# Side-chain preferences at a minibinder interface with FAD:protein FMN transferase

The target was an FAD:protein FMN transferase from a Verrucomicrobiota bacterium, possibly a single domain of the full protein.

Target sequence: MKTVSLARNAMATRFEMVLHGEGELGLRAAGEEALDEITALAAQLSFYGVDSEISRTNTGAALGPVPVEPGLFRLLQEAKCVHELSGGAFDITVAPLMRCWGFADGKHHVPSPKELAEARECVGMDLVHLDAENFTVQFERPGVRIDLGAIGKGFALQIAGEILREAGI

Its site combined a helix bearing Val94, Leu97, Met98 and Trp101 with loops around Gly88, Phe103, Val110 and Asp147, and with Arg120 on another helix. An 80-residue minibinder faced this surface mainly with its second helix and the edge of its sheet.

Starting binder sequence: MKEKHFIIQLKDGSFLLVIATEENLEKLKEKLGEENIEIVAETSEREALKFKIHAAAYGAEIEPTSIDGIYMDEIRPKEV

Modelled complex:
């Protein structure tokens, strides 16, 4: 049994993790991959003022492809990569579901089973189509929203943990 | 006695993410008091983790705890 400790500074803070398992090099490689993805996502978020472009995309992407600046497009590609690496736990389309549970306005809301089911129909990165030839974003159906504004250090650490879990650590 | 994942919403607006057998879930509900529970929703491990991660992103406080040996995360949304 080997123990590996990794640390990295990102998002104006220090991320640390301790890994236990067999094969020190394998553990270090998996931890470095997770930290690399967090660092890349954090760097992309810090470089782009995305609020108005995200709002325009959310308004129009269900109606047809919406062109976005290449910087935002690359950020969305990275978010999709992190979604896959996290086994689906990281998901920038989650807002409809979180609104159902009352997180959006800070007032508790008791969703019915029907409300939850309807919200889940609008959540999933498979509902977001990224066209790299044209730098466009399209949603598969109305109600889909992307939201990058809630990403923070605690969130990033939980994503890193899920990436490692999917890798078998 | 297979453990499952549950999201419990309480009347005070907080949530519990619970890993328990059906038997232990029923004991927990008795301890909490049925009048204090709004929803008990069975979920998957992935969806519970998604809920936890994004609750944190919305500013919720998350605290690991236990009641009678049943482990859970208490999630308290940020008040506005």
């Amino acid at each position: 049994m080997k123990t590996v400790s990794l640390a990295r500074n990102a998002m104006a803070t220090r991320f640390e993790m301790v890994l236990h398992g067999e094969g020190e090099l394998g553990l270090r490689a998996a931890g470095e991959e997770a930290l690399d993805e967090i660092t890349a996502l954090a760097a992309q978020l810090s470089f782009y003022g995305v609020d108005s472009e995200i709002s325009r995309t959310n308004t129009g992407a269900a109606l047809g492809p919406v062109p976005v600046e290449p910087g935002l497009f690359r950020l969305l590609q990275e978010a999709k990569c992190v979604h896959e690496l996290s086994g689906g736990a990281f998901d920038i389309t989650v807002a409809p579901l979180m609104r159902c549970w009352g997180f959006a306005d800070g007032k508790h809301h008791v969703p019915s089973p029907k409300e939850l089911a309807e919200a889940r129909e609008c959540v999933g990165m498979d509902l977001v189509h990224l066209d790299a030839e044209n730098f466009t974003v399209q949603f598969e159906r109305p109600g889909v929203r992307i939201d990058l504004g809630a990403i923070g250090k605690g969130f990033a650490l939980q994503i890193a943990g899920e990436i490692l879990r999917e890798a078998g650590i | 006695m297979k453990e499952k994942h549950f999201i419990i919403q309480l009347k005070d607006g907080s949530f519990l993410l619970v890993i328990a057998t059906e038997e232990n879930l029923e004991k927990l509900k008795e301890k909490l008091g049925e009048e204090n529970i709004e929803i008990v929703a069975e979920t998957s491990e992935r969806e519970a983790l998604k809920f936890k991660i994004h609750a944190a992103a919305y500013g919720a406080e998350i605290e690991p705890t236990s009641i009678d040996g049943i482990y859970m995360d208490e999630i308290r949304p940020k008040e506005v």

All structures and changes in binding described here were computed, not measured. Each variant was built on the running best, initially the starting design, and compared with it. Edited residues belong to the binder, and the partners they touched belong to the target.

## Around the target's Trp101 and Phe103

The first variant put valine in place of Ala55, a residue of the second helix that touched the target's Phe103. It was expected to be a weaker binder. Valine also reached Met98, but the binder's Ile39, Arg46 and Lys50 lost contacts while others formed, suggesting that the added bulk disturbed the fit.

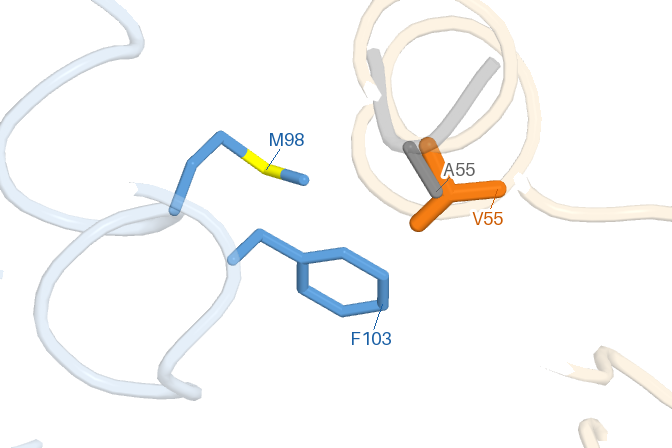
Valine in place of Ala55 beside Met98 and Phe103, with the old side chain gray, the new one orange and target residues blue. Dashes in these pictures mark polar contacts in a single prediction; the text goes by what most predictions agree on, which may be fewer bonds.

Isoleucine in place of Gln9 was combined with leucine in place of Tyr58. The first-strand glutamine had touched Trp101 and hydrogen-bonded to the His109 backbone, while the helical tyrosine lay against Met98, Phe103 and Ala104. Predicted affinity was far lower. No reliable binding arrangement emerged, and the lost polar group and lost ring could not be judged separately.

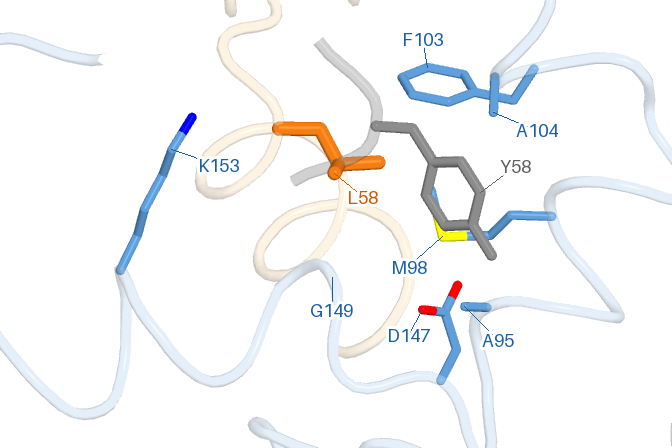
Leucine in place of Tyr58, near target Met98, Phe103 and Ala104.

On the third strand, alanine was tried in place of Ile39, which rested on the target's Val110 and Pro111. The result was a large predicted loss. Alanine only grazed Trp101 and Val110, probably leaving this hydrophobic patch poorly filled.

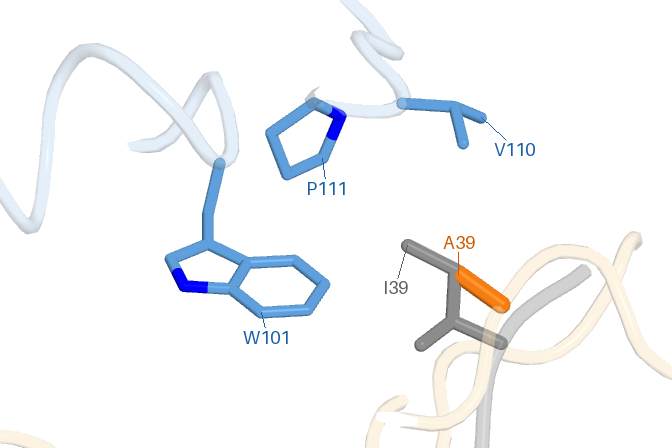
Alanine in place of Ile39, with target Trp101, Val110 and Pro111.

Phenylalanine in place of Pro77 altered a loop contact with Phe103. This was a much poorer predicted binder, and its placement on the target was uncertain. The ring may have been too large, or the loop may have needed proline's rigidity.

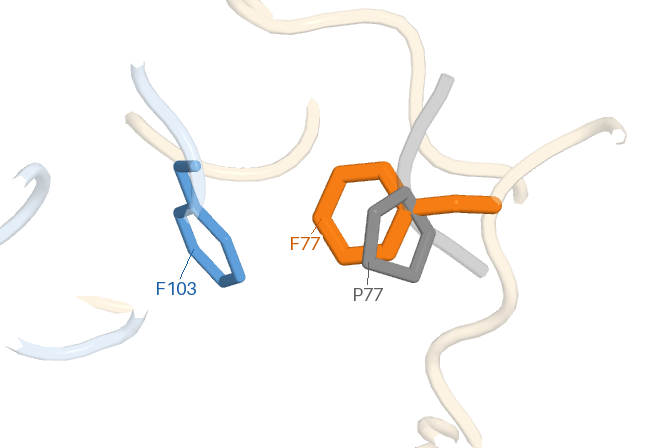
Phenylalanine in place of Pro77, beside target Phe103.

## The sheet edge and the second helix

Aspartate in place of Glu38 shortened a third-strand side chain that touched Val110. The modelled interaction got stronger, and this variant became the running best. Aspartate still touched Val110, while the binder's Ala41, Glu42 and Glu47 met the target's Trp101, Arg120 and Leu97, respectively. Those contacts had also appeared in the Val55 and Ala39 variants, so they did not by themselves explain the gain.

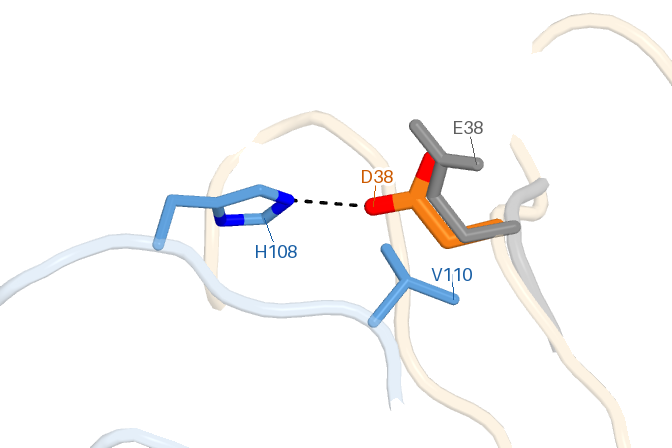
Aspartate in place of Glu38, near target His108 and Val110.

The next variant had tyrosine in place of His54, a helix residue that hydrogen-bonded to the backbones of Ala89 and Asp91 and touched Asp91, Val94, Met98 and Phe155. Predicted affinity was lower. Tyrosine lay against Val94, Ala95, Met98 and Phe103 without those bonds, and its larger ring may have suited the space less well.

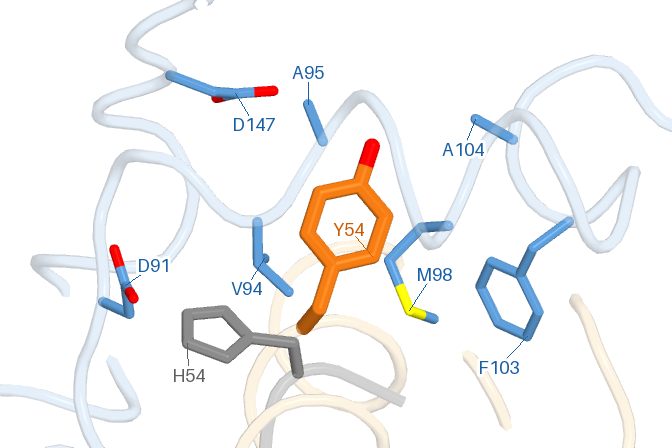
Tyrosine in place of His54, among target Asp91, Val94, Met98 and Phe103.

Lysine was placed at the position of Gln9, which touched Trp101 and Val110 and bonded to the His109 backbone. A predicted loss followed. Lysine bonded to the backbones of both Trp101 and His109 but left Val110. The extra bond perhaps failed to repay the cost of confining a flexible, charged side chain.

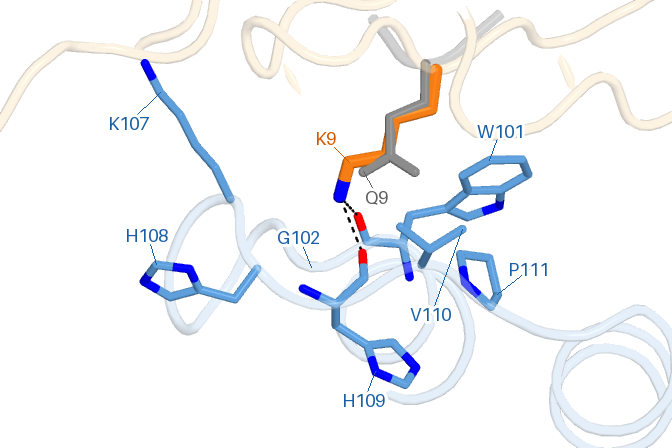
Lysine in place of Gln9, near target Trp101, His109 and Val110.

Aspartate in place of Glu47 shortened a helix residue that lay against Leu97 and Arg120 and formed a salt bridge with the latter. The modelled interaction got much weaker. The bridge survived but the packing on both residues did not, implying that glutamate's length mattered beyond its charge.

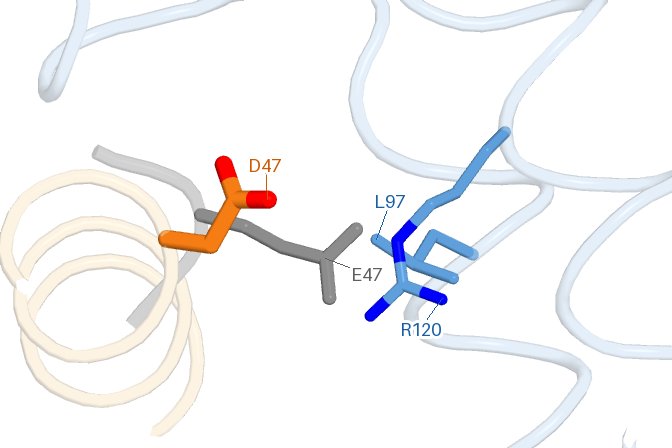
Aspartate in place of Glu47, with target Leu97 and Arg120.

With leucine in place of Ala55, the contact with Phe103 was revisited. This variant was expected to be a far weaker binder. Leucine touched Met98 and Phe103, but the binder shifted, separating its Gln9 from His109 and its Phe15 from Trp101. Together with valine, this suggested room for only a small side chain.

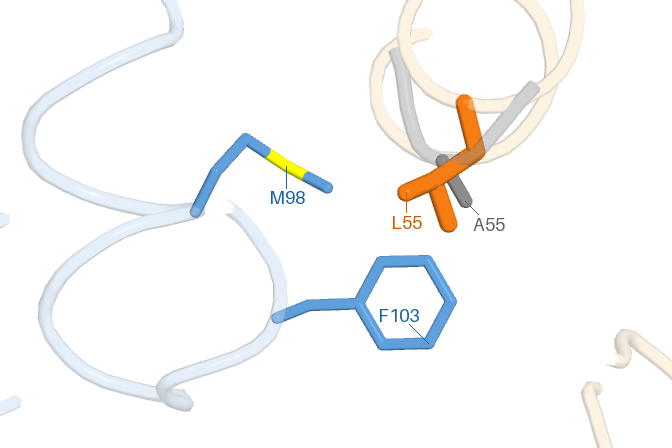
Leucine in place of Ala55, against target Met98 and Phe103.

## The Gly88 loop and the flanks of the site

One variant paired threonine in place of Ile7 with glutamine in place of Lys50. The first-strand isoleucine had touched Trp101, and the helical lysine had touched Gly88, Ala89 and Asp91, forming a salt bridge with the last. The pair gave a predicted gain and was carried forward. Threonine stayed on Trp101, while glutamine traded the bridge for a hydrogen bond to the Gly88 backbone and reached Val94. The binder's Gln9 gained a bond to the Trp101 backbone, although its His54 lost its backbone bonds. Neither edit could be credited alone.

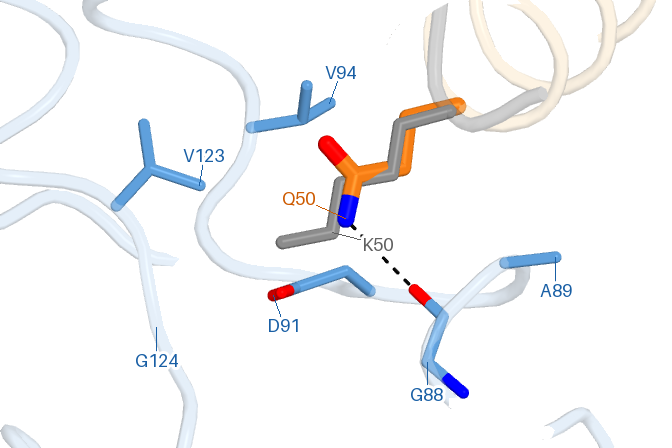
Glutamine in place of Lys50, near target Gly88, Ala89, Asp91 and Val94.

Tryptophan was then tried in place of Asp38, which at this stage hydrogen-bonded to His108 and touched Val110. Predicted affinity fell sharply, and no dependable complex was modelled. The bulky indole was presumably a poor substitute for a short polar group.

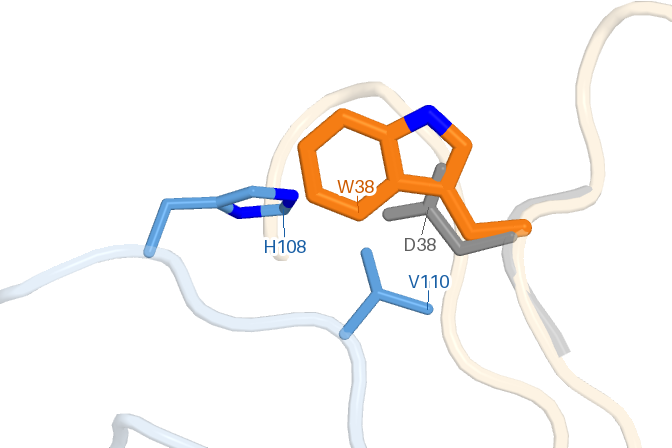
Tryptophan in place of Asp38, laid onto the earlier design's pose beside target His108 and Val110.

Tryptophan in place of Glu47 changed the partner of Leu97 and Arg120. It made a far poorer predicted binder, again with no trustworthy placement. Lost charge pairing and added bulk were both plausible causes.

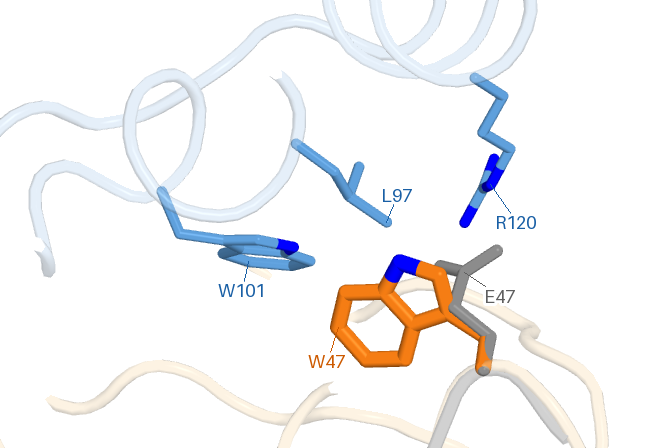
Tryptophan in place of Glu47, laid onto the earlier design's pose near target Leu97, Trp101 and Arg120.

Another helix edit put phenylalanine in place of Arg46, which touched Gly88. The predicted loss was large, and the binding arrangement was unresolved. The modest original contact did not explain this, although a rigid nonpolar ring may sit badly beside exposed loop backbone.

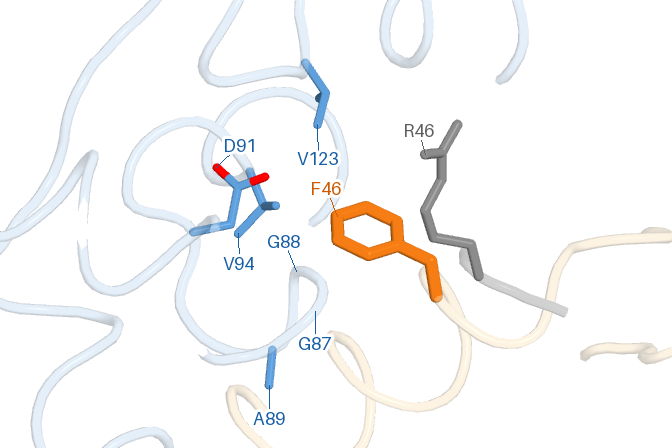
Phenylalanine in place of Arg46, near target Gly87, Gly88 and Ala89.

## The aromatic center

On the second strand, tyrosine in place of Phe15 added a hydroxyl to a ring lying against Trp101 and Phe103. The variant was expected to be a stronger binder and became the running best. Tyrosine kept both contacts and hydrogen-bonded to the Trp101 backbone, probably gaining a polar anchor at no cost in packing.

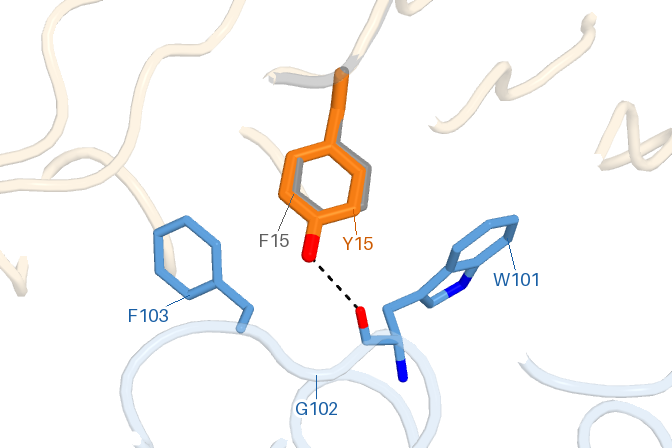
Tyrosine in place of Phe15, with target Trp101, Gly102 and Phe103.

Leucine in place of Phe51 came together with alanine in place of His54. The former helix residue had touched Met98 and Trp101, and the latter Val94, Met98 and Phe103. The modelled interaction got weaker. Leucine met Leu97 and Trp101, alanine retained only Met98, and the binder's Tyr58 lost packing on Tyr48 and Asp147. Smaller side chains probably covered the target helix less fully, though each edit's share was unknown.

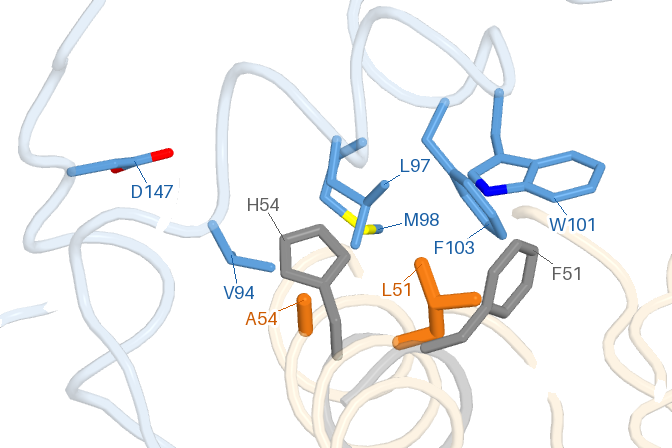
Leucine in place of Phe51 and alanine in place of His54, near target Val94, Met98, Trp101 and Phe103.

Leucine in place of Ala60 enlarged a loop residue touching Phe103. It was a poorer predicted binder. Leucine kept that contact, but the binder's Pro77 lost its own and Glu47 no longer packed against Arg120, which suggested crowding.

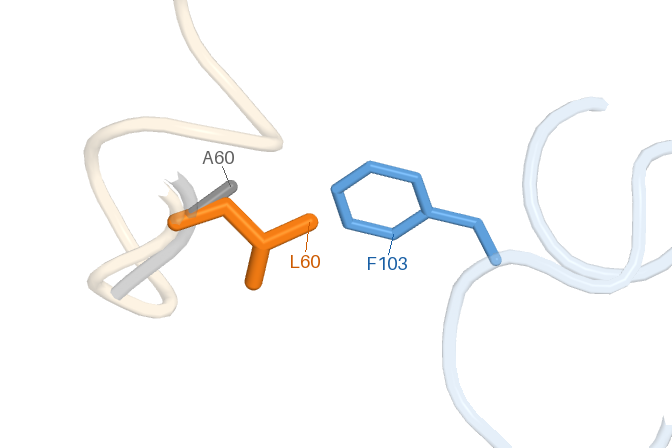
Leucine in place of Ala60, beside target Phe103.

## The polar rim and the Val110 patch

Alanine in place of Glu47 removed the side chain that rested on Leu97 and paired with Arg120. Predicted affinity was much lower, with no convincing model of the complex. As aspartate and tryptophan had also brought large predicted losses, the position appeared to need both glutamate's reach and its charge.

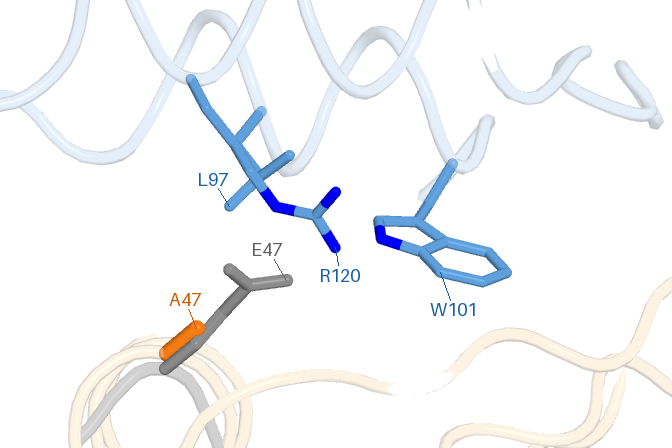
Alanine in place of Glu47, laid onto the earlier design's pose near target Leu97, Trp101 and Arg120.

Threonine in place of Ile39 was combined with isoleucine in place of Gln50. Ile39 had touched Trp101, Val110 and Pro111, while Gln50 had bonded to the Gly88 backbone and touched Ala89, Asp91 and Val94. A large predicted loss resulted. Threonine missed Pro111, and isoleucine gave up the hydrogen bond and the Asp91 contact. Either edit could have been responsible, since each reversed the polarity of its position.

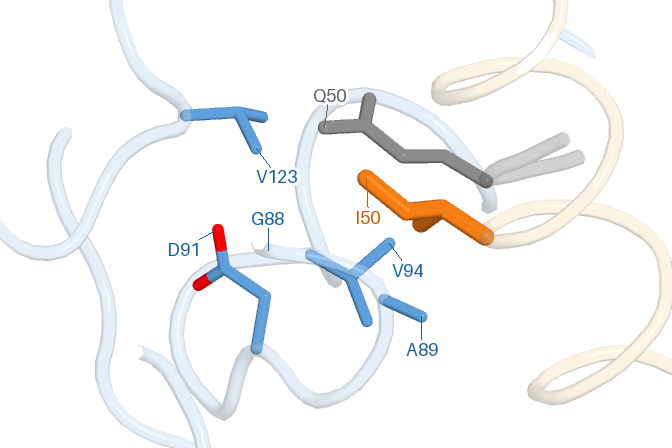
Isoleucine in place of Gln50, near target Gly88, Ala89, Asp91 and Val94.

## What the target wants from a binder

The best design overall carried threonine in place of Ile7, tyrosine in place of Phe15, aspartate in place of Glu38 and glutamine in place of Lys50. It was expected to be a far stronger binder than the start, and its interface was modelled with confidence.

Final binder sequence: MKEKHFTIQLKDGSYLLVIATEENLEKLKEKLGEENIDIVAETSEREALQFKIHAAAYGAEIEPTSIDGIYMDEIRPKEV

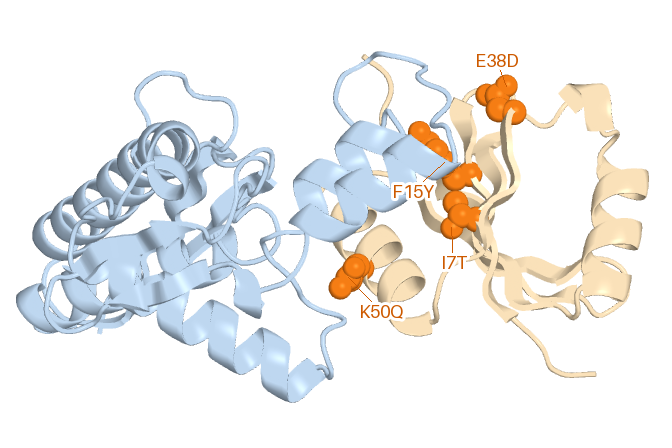
The whole final complex, with the target pale blue, the binder pale orange and the side chains that differ from the start as orange spheres.

The predictions favored close coverage of the target's Met98, Trp101 and Phe103 by the binder's Tyr15, Phe51 and His54, with a substantial hydrophobic residue, Ile39, on the Val110 and Pro111 patch. They also favored neutral polar groups able to reach target backbone: Gln9, the Tyr15 hydroxyl and, tested only alongside Thr7, Gln50. On the flanks, they preferred a short aspartate at binder position 38 and a full-length glutamate at 47, spanning the target's Leu97 and Arg120. The binder's Tyr58 bonded to the target's Asp147 in the final model, but was never tested alone.

The predictions disfavored enlarging the binder's Ala55 or Ala60 beside Phe103, shrinking Ile39, and introducing large aromatic rings at binder positions 38, 46, 47 or 77. Added bulk was repeatedly a predicted liability, whereas modest edits that kept existing packing and refined polar contacts were the ones carried forward.